The target is a quercetin dioxygenase-like cupin family protein from Nocardiopsis. Its binding site is a largely hydrophobic face of β-strands, dotted with polar side chains and bordered by loops. The binder is a 65-residue minibinder that lays two helices across this face. Nothing here has been tested at the bench: all structures and effects on binding are computed.

Target sequence: MADFATTDARVEFDHGHTEAVHLGGQFLNRMTLEPGWRWSEHMGAEAGTDLCMRTHTCLGMEGTLAFRTADGEEQRVGPGQVAFIPPGHDAWVEGDEPAVIVEWSMDR

Starting binder: SSEEETLEEILKGAKKALEILKKIYEKESSDPESSDDFVEEIKEQIEMLEVSIEYVEEELEELAS

Computed backbone of the complex, before any changes:
């Protein structure tokens, strides 16, 4: 029986949190990011970089998350939309509602 | 059910993402300038997507029976 709704670990940070959620014996990341969240502002210091150097493959569930990649292009992920985001990007919540995304990524 | 609706949304998204990543993987894996770590990360995500799709298809079939 699938148990996608089961919450395992929850990690809090400024303007959001992540959860590991089960799907078929795997863990996916579900991120909930509050309005005003921006990777370069809220995550860059701990990561030691100005931009996120990770790769994301994500599906939007709620709200809108925007990304700007190294080539200067911007993408947005809203409900039902998917994106592949290469290293060297910044990201931010657009609008006044939280963004909720699910991503297929290896835990590091 | 709400569970079925969530699984259907995940399935649609995973299939779209898998097609995107397979194209990127073909391009990057044949490019000698691409980082090995980047190519390997894409491959791992493809494998995760394939597992997710298979699982969710089986679950939706069971729920529909």
């Amino acid at each position: 029986m699938a148990d996608f709704a089961t919450t395992d670990a929850r990690v809090e940070f400024d303007h959001g949190h992540t959860e590991a959620v089960h799907l078929g014996g795997q863990f996916l990341n579900r991120m909930t990011l509050e309005p005003g969240w921006r990777w370069s502002e809220h995550m860059g210091a701990e990561a030691g970089t100005d931009l996120c150097m990770r790769t994301h493959t994500c599906l939007g569930m709620e709200g809108t998350l925007a990304f700007r990649t190294a080539d200067g292009e911007e993408q947005r992920v809203g409900p039902g939309q998917v994106a592949f985001i290469p290293p060297g990007h910044d990201a931010w919540v657009e609008g006044d509602e939280p963004a909720v995304i699910v991503e297929w990524s290896m835990d590091r | 059910s709400s569970e079925e609706e969530t699984l259907e949304e995940i399935l649609k998204g995973a299939k779209k993402a898998l097609e995107i990543l397979k194209k990127i993987y073909e391009k990057e894996s044949s490019d000698p300038e691409s980082s090995d770590d980047f190519v390997e990360e894409i491959k791992e995500q493809i494998e995760m997507l394939e597992v997710s799709i298979e699982y969710v298809e089986e679950e939706l079939e069971e729920l529909a029976s």

At the start, the binder's first helix runs past target Phe4, Met61, Val82 and Phe84. Its second helix covers target Leu23, Trp104 and Met106, and forms hydrogen bonds with target residues including Gln26, Thr55 and Thr57. Each mutant is made from the best design so far and compared with it.

## Mutant 1: positions 41, 52 and 56

With alanine in place of Glu41, threonine in place of Ser52 and isoleucine in place of Val56, the predicted binding outcome against the starting design is a loss. Binder position 41 trades a hydrogen bond to target Thr55 for contact with target Arg108. Thr52 keeps serine's hydrogen bonds to target Gln26 and Trp104, and Ile56 still meets target Leu23. The added methyl groups may crowd this patch, but no mutation is isolated. The starting design stays.

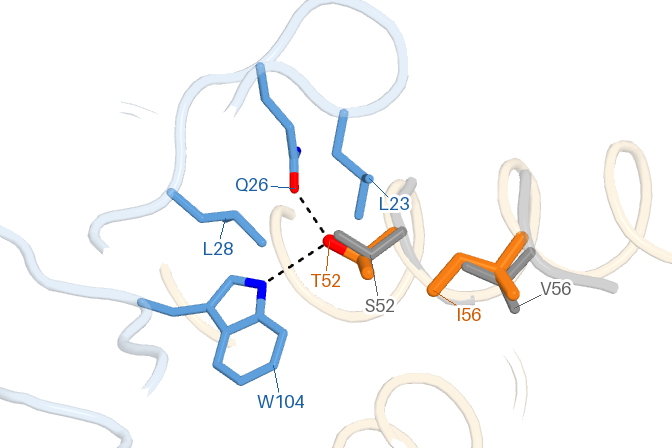
Threonine in place of Ser52 and isoleucine in place of Val56, with old side chains gray, new ones orange, and target Leu23, Gln26, Leu28 and Trp104 blue. Here and below, any dashes link polar atoms that lie close in one sampled model; the discussion ignores those that don't recur across predictions.

## Mutant 2: position 44

Asparagine in place of Glu44 brings a probable improvement in predicted binding. Both side chains lie against target Met106, and the binder's Glu41 loses its hydrogen bond to target Thr55, so the contacts offer no clear reason for the gain. They do suggest that this bond is dispensable. Asn44 is carried forward.

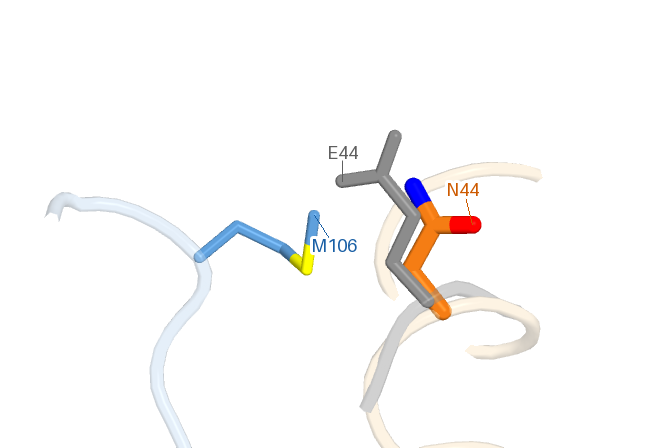
Asparagine in place of Glu44, beside target Met106.

## Mutant 3: positions 9 and 21

Given arginine in place of Glu9 and aspartate in place of Leu21, the mutant is expected to fall far short of the best design so far in binding. The original first-helix residues touch target Met61 and Phe84, respectively, whereas the mutant cannot be placed reliably on the target. A carboxylate beside an aromatic ring is a plausible cause, since it would shed water without finding a polar partner, although the charge reversal may contribute. Neither mutation is kept.

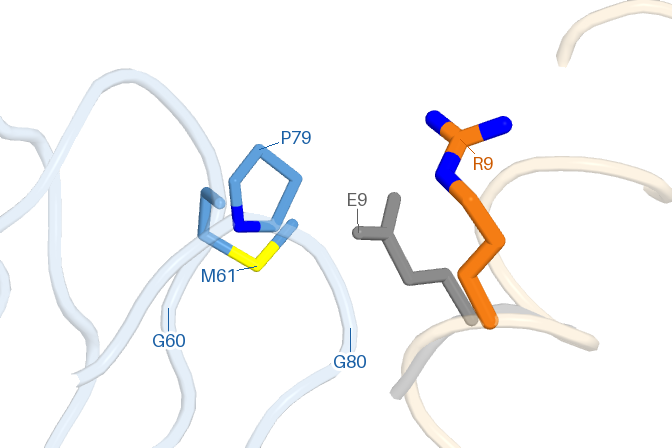
Arginine in place of Glu9, overlaid on the earlier pose near target Met61, Pro79 and Gly80.

## Mutant 4: positions 20 and 45

For leucine in place of Ile20 and histidine in place of Gln45, the computed binding outcome is a gain. Ile20 only grazes target Val82 and Phe84, while Leu20 settles against target Ala83. His45 gives up glutamine's hydrogen bonds to the target backbone, keeps the one to target Thr57, and rests against target Thr55 and His56. A ring that both packs and hydrogen-bonds may suit this polar patch, but either mutation could supply the gain. Both are carried forward.

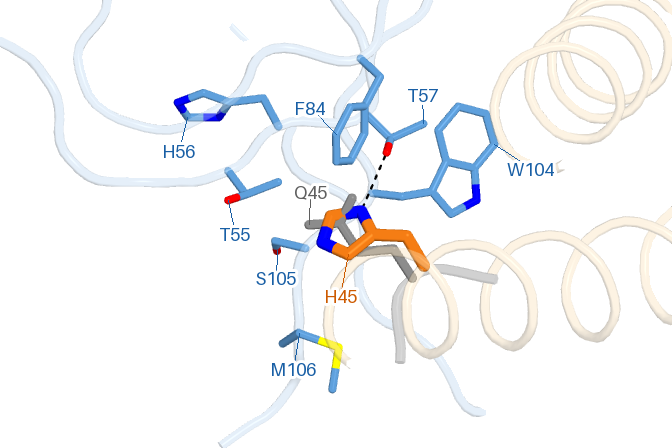
Histidine in place of Gln45, among target Thr55, His56, Thr57 and Trp104.

## Mutant 5: positions 12, 16 and 52

Asparagine in place of Lys12, methionine in place of Lys16 and alanine in place of Ser52 are a probable wash for predicted binding. Binder position 12 has no lasting target contact in either form. Met16 stays against target Val82 but lacks lysine's hydrogen bond to the backbone of target Gly80. Ala52 loses the hydrogen bonds to target Gln26 and Trp104. These bonds may add little overall, perhaps because water can replace them. The mutations are not kept.

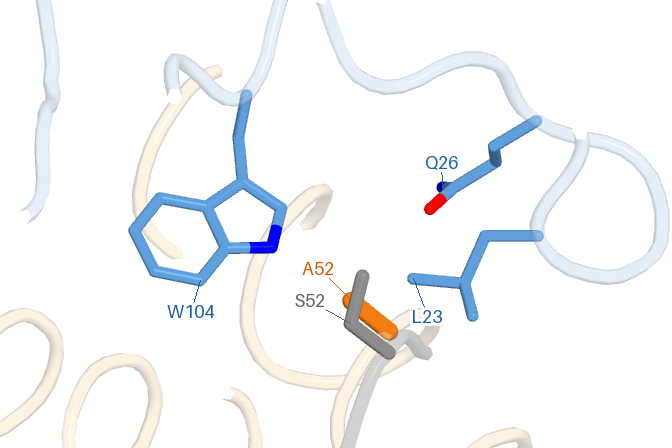
Alanine in place of Ser52, near target Leu23, Gln26 and Trp104.

## Mutant 6: positions 10 and 16

With leucine in place of Ile10 and methionine in place of Lys16, the mutant is expected to bind about as well as the best design so far. Binder position 10 shifts from target Phe4 to target Leu23 while still touching target Trp104, apparently an even exchange of hydrophobic contacts. Met16 again keeps target Val82 and lets go of target Gly80. Neither mutation is adopted.

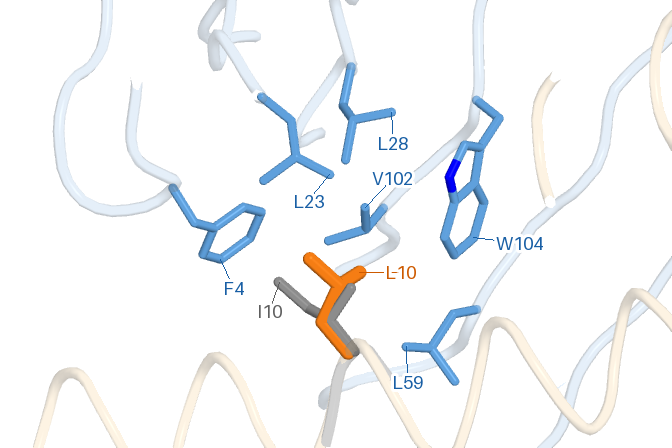
Leucine in place of Ile10, among target Phe4, Leu23, Leu28 and Trp104.

## Mutant 7: position 21

The modelled binding outcome for glutamine in place of Leu21 is a loss. Gln21 retains leucine's contact with target Phe84 and adds a hydrogen bond to target Thr57, while binder Leu49 loses touch with that threonine. The new bond probably fails to repay the cost of burying an amide where a hydrocarbon fits well. Leu21 stays.

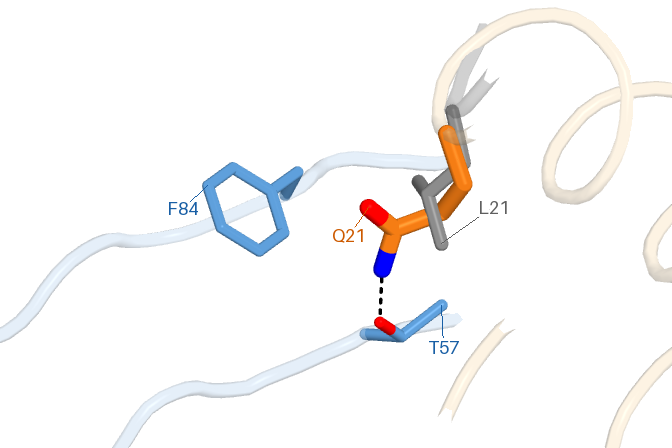
Glutamine in place of Leu21, beside target Thr57 and Phe84.

## Mutant 8: positions 9 and 55

Glutamine in place of Glu9 and serine in place of Tyr55 probably leave predicted binding about level. Gln9 meets target Met61 as glutamate does, suggesting that the charge is unnecessary. Ser55 still touches target Leu23, but loses tyrosine's contact with target Gly24 and its hydrogen bond to the backbone of target Met1. Those loop contacts seem to count for little. The design is unchanged.

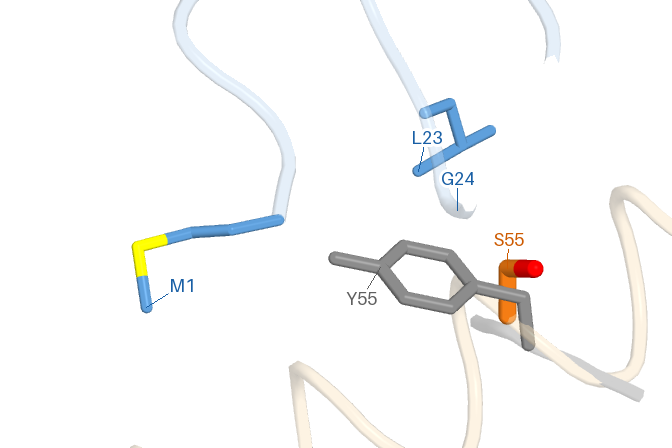
Serine in place of Tyr55, near target Met1, Leu23 and Gly24.

## Mutant 9: positions 13, 45 and 52

Given alanine in place of Gly13, phenylalanine in place of His45 and leucine in place of Ser52, binding is expected to fall far below that of the best design so far. No dependable bound arrangement emerges. Gly13 sits close to target Leu59 and Val82, where room may be scarce. Phe45 cannot reproduce the hydrogen bond to target Thr57, and Leu52 brings bulk where a small hydroxyl meets target Gln26 and Trp104. Any could be responsible, and all are dropped.

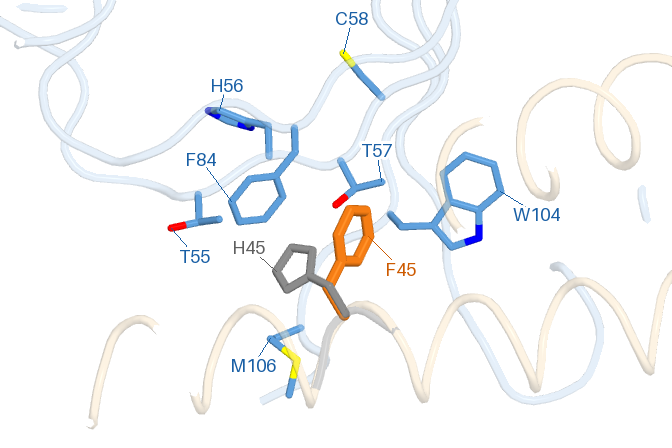
Phenylalanine in place of His45, overlaid on the earlier pose near target Thr55, His56, Thr57 and Phe84.

## Mutant 10: position 49

For phenylalanine in place of Leu49, the predicted binding outcome is a large loss. The ring touches target Thr57 and Trp104 just as leucine does, but binder Thr6 parts from target Phe4 and binder Asn44 from target Met106. A bulkier side chain in the middle of the interface may be levering other regions away. Leu49 is retained.

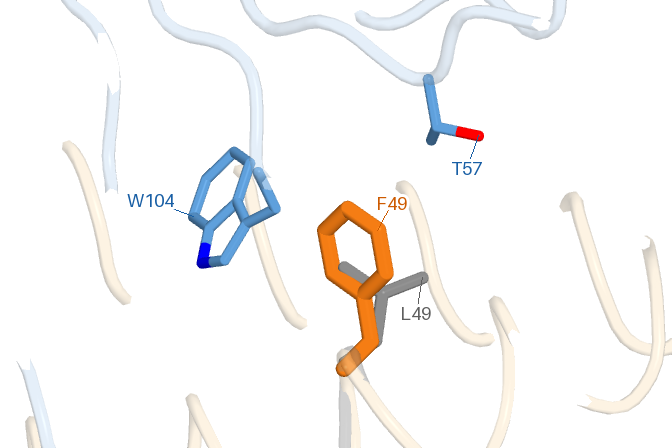
Phenylalanine in place of Leu49, beside target Thr57 and Trp104.

## Mutant 11: positions 13, 51 and 52

Threonine in place of Gly13, isoleucine in place of Val51 and arginine in place of Ser52 are predicted to impair binding severely. Beforehand, Gly13 skims target Leu59 and Val82, and Val51 and Ser52 both engage target Gln26. Afterwards, the binder's position is too uncertain to assign contacts. Every replacement is larger, so crowding is a reasonable inference, particularly as mutant 9 also enlarges positions 13 and 52. None is kept.

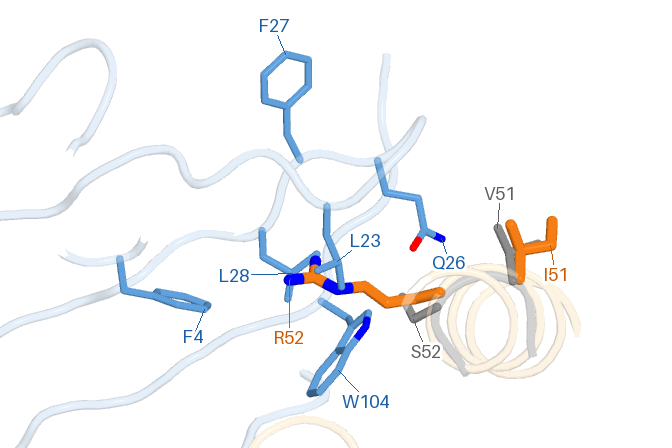
Arginine in place of Ser52 and isoleucine in place of Val51, overlaid on the earlier pose near target Leu23, Gln26 and Trp104.

## Mutant 12: positions 17 and 49

With phenylalanine in place of both Ala17 and Leu49, the mutant is expected to bind far less well than the best design so far. Ala17 touches target Val82, while Phe17 also reaches target Thr57, Cys58, Leu59, Ala83 and Trp104. Phe49 keeps leucine's partners, but binder His45 loses its hydrogen bond to target Thr57. Since Phe49 is very damaging alone, the lesson is only that the broader contacts of Phe17 do not rescue it. Both are discarded.

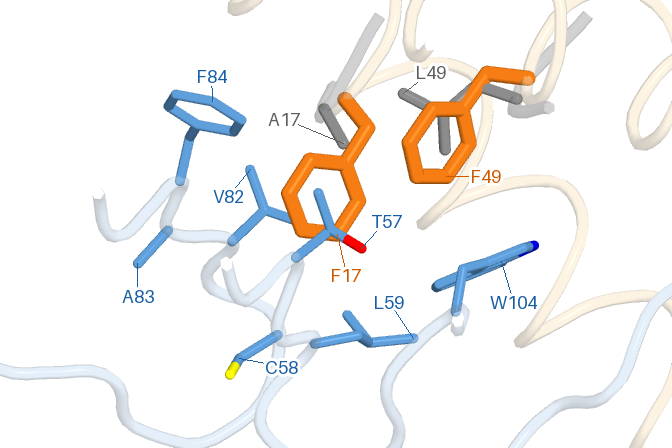
Phenylalanine in place of Ala17 and Leu49, among target Thr57, Leu59, Val82 and Trp104.

## Mutant 13: positions 44, 48 and 49

For glutamate in place of Asn44, valine in place of Met48 and glutamine in place of Leu49, the computed binding outcome is a gain. The restored Glu44 only brushes target Met106 and Arg108. Val48 loses methionine's contact with target Ser105, but stays against target Trp104 and Met106, and its backbone still bonds to target Gln26. Gln49 leaves target Thr57 and remains on target Trp104.

Elsewhere, binder Ile10, Leu20 and Phe38 pick up target Leu28, Val82 and Pro87, respectively. The helices may be seating more comfortably, though no single mutation can take the credit. All three are carried forward.

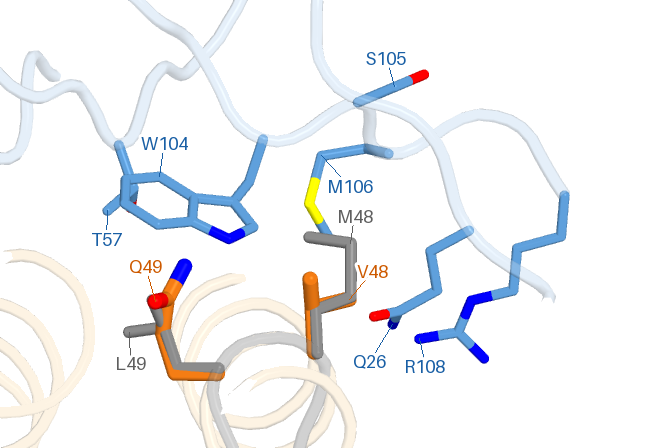
Valine in place of Met48 and glutamine in place of Leu49, near target Gln26, Thr57, Trp104 and Met106.

## Mutant 14: positions 10 and 55

Methionine in place of Ile10 and threonine in place of Tyr55 bring a severe predicted impairment of binding. Ile10 lies against target Phe4 and Leu28, and Tyr55 meets target Met1, Leu23 and Gly24, but the mutant yields no trustworthy complex. Each position has tolerated another substitution, so the cause may be these particular side chains or the disturbance of both at once. Neither is kept.

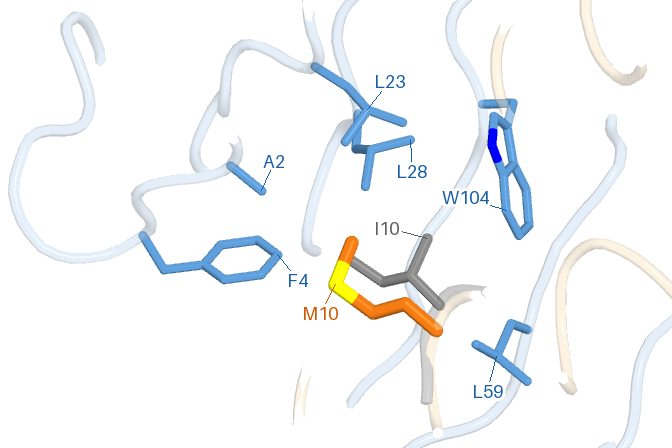
Methionine in place of Ile10, overlaid on the earlier pose near target Phe4, Leu23, Leu28 and Trp104.

## Mutant 15: position 38

Given leucine in place of Phe38, the mutant is expected to roughly equal the best design so far in binding. The smaller side chain keeps target Phe84 but no longer reaches the target's loop residues Pro86 and Pro87. Hydrophobic cover for target Phe84 appears sufficient here. Phe38 stays.

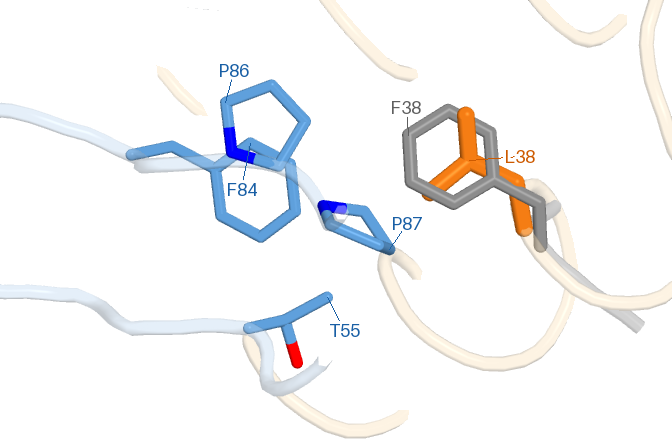
Leucine in place of Phe38, near target Phe84, Pro86 and Pro87.

## Mutant 16: position 10

The modelled binding outcome for leucine in place of Ile10, now on its own, is a wash. Leu10 holds target Leu28 and releases target Phe4, while binder Tyr55 loses its hydrogen bond to the backbone of target Met1. As in mutant 6, this hydrophobic patch seems to accept either branched isomer. Ile10 remains.

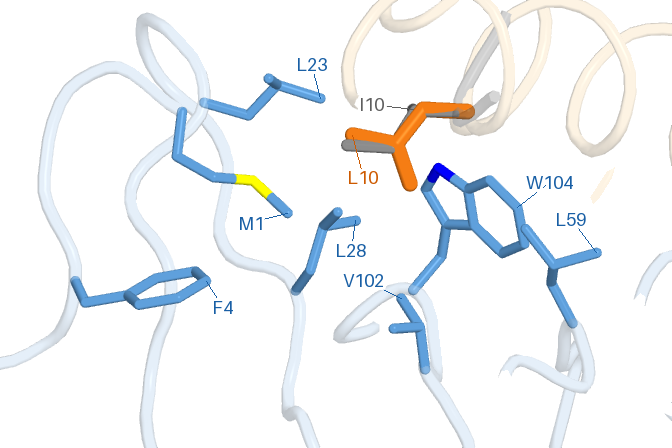
Leucine in place of Ile10, near target Met1, Phe4, Leu28 and Trp104.

## Mutant 17: positions 45, 52 and 54

Arginine in place of His45, alanine in place of Ser52 and alanine in place of Glu54 are predicted to weaken binding greatly. The mutant finds no well-defined position on the target. Binder Glu54 has no stable target contact, and mutant 5 tolerates Ala52, so suspicion falls on Arg45. Histidine at this stage hydrogen-bonds to target Thr55 and Thr57 and nestles among target His56, Phe84 and Met106, a niche that probably suits a long, charged side chain poorly. All three are dropped.

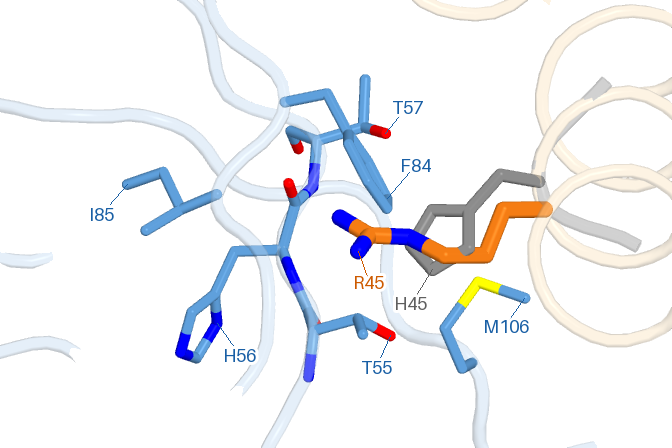
Arginine in place of His45, overlaid on the earlier pose near target Thr55, Thr57, Phe84 and Met106.

## Mutant 18: position 49

With lysine in place of Gln49, the mutant is expected to fall far short of the best design so far in binding. Glutamine rests against target Trp104, whereas the lysine mutant has no reliable placement. Because neutral leucine and glutamine are both accommodated, the likely problem is burying a charge in the middle of the interface. Gln49 stays.

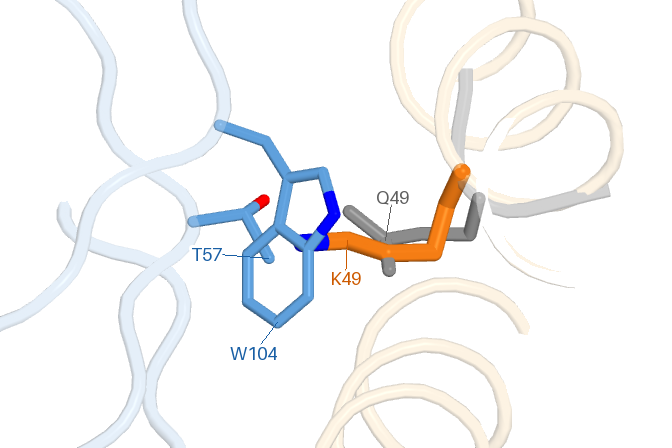
Lysine in place of Gln49, overlaid on the earlier pose beside target Thr57 and Trp104.

## The resulting design and what the target favors

The best design overall is mutant 13, which is predicted to bind far better than the start. It carries leucine in place of Ile20, histidine in place of Gln45, valine in place of Met48 and glutamine in place of Leu49. Position 44 is back to its original glutamate.

Final binder: SSEEETLEEILKGAKKALELLKKIYEKESSDPESSDDFVEEIKEHIEVQEVSIEYVEEELEELAS

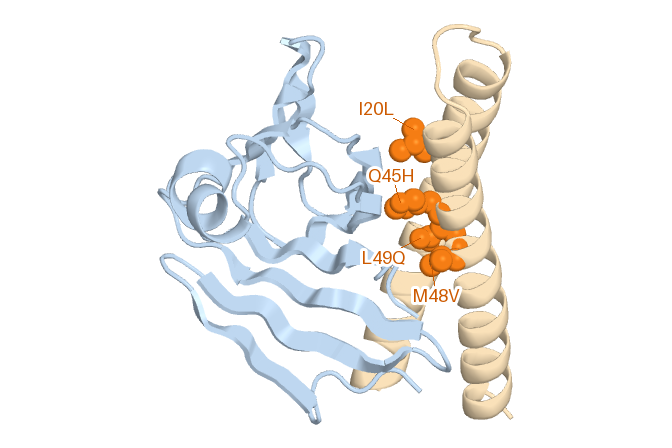
The whole final complex, with the target pale blue, the binder pale orange and the side chains that differ from the start as orange spheres.

The predictions favor a binder that covers target Val82, Ala83 and Phe84 with hydrophobic side chains: leucine at binder positions 20 and 21, and phenylalanine or leucine at 38. Isoleucine or leucine at binder position 10 serves the patch around target Leu28. Facing target Thr55 and Thr57, the favored residue is histidine at 45, which combines packing with hydrogen bonding. Over target Trp104, the preference is for modest, uncharged side chains, with valine at 48, glutamine at 49 and a small residue such as serine at 52. The evidence supports the retained mutations as groups, without separating their contributions.

The clearest things to avoid are phenylalanine or lysine at binder position 49 and a polar replacement for Leu21. Combined mutations also warn, less directly, against enlarging positions 13 and 52, putting phenylalanine or arginine at 45, and changing 10 and 55 together. Binder hydrogen bonds to target Gly80 and Met1 appear optional. Throughout, predicted binding seems to depend more on matching size and polarity at the center of this face than on adding contacts.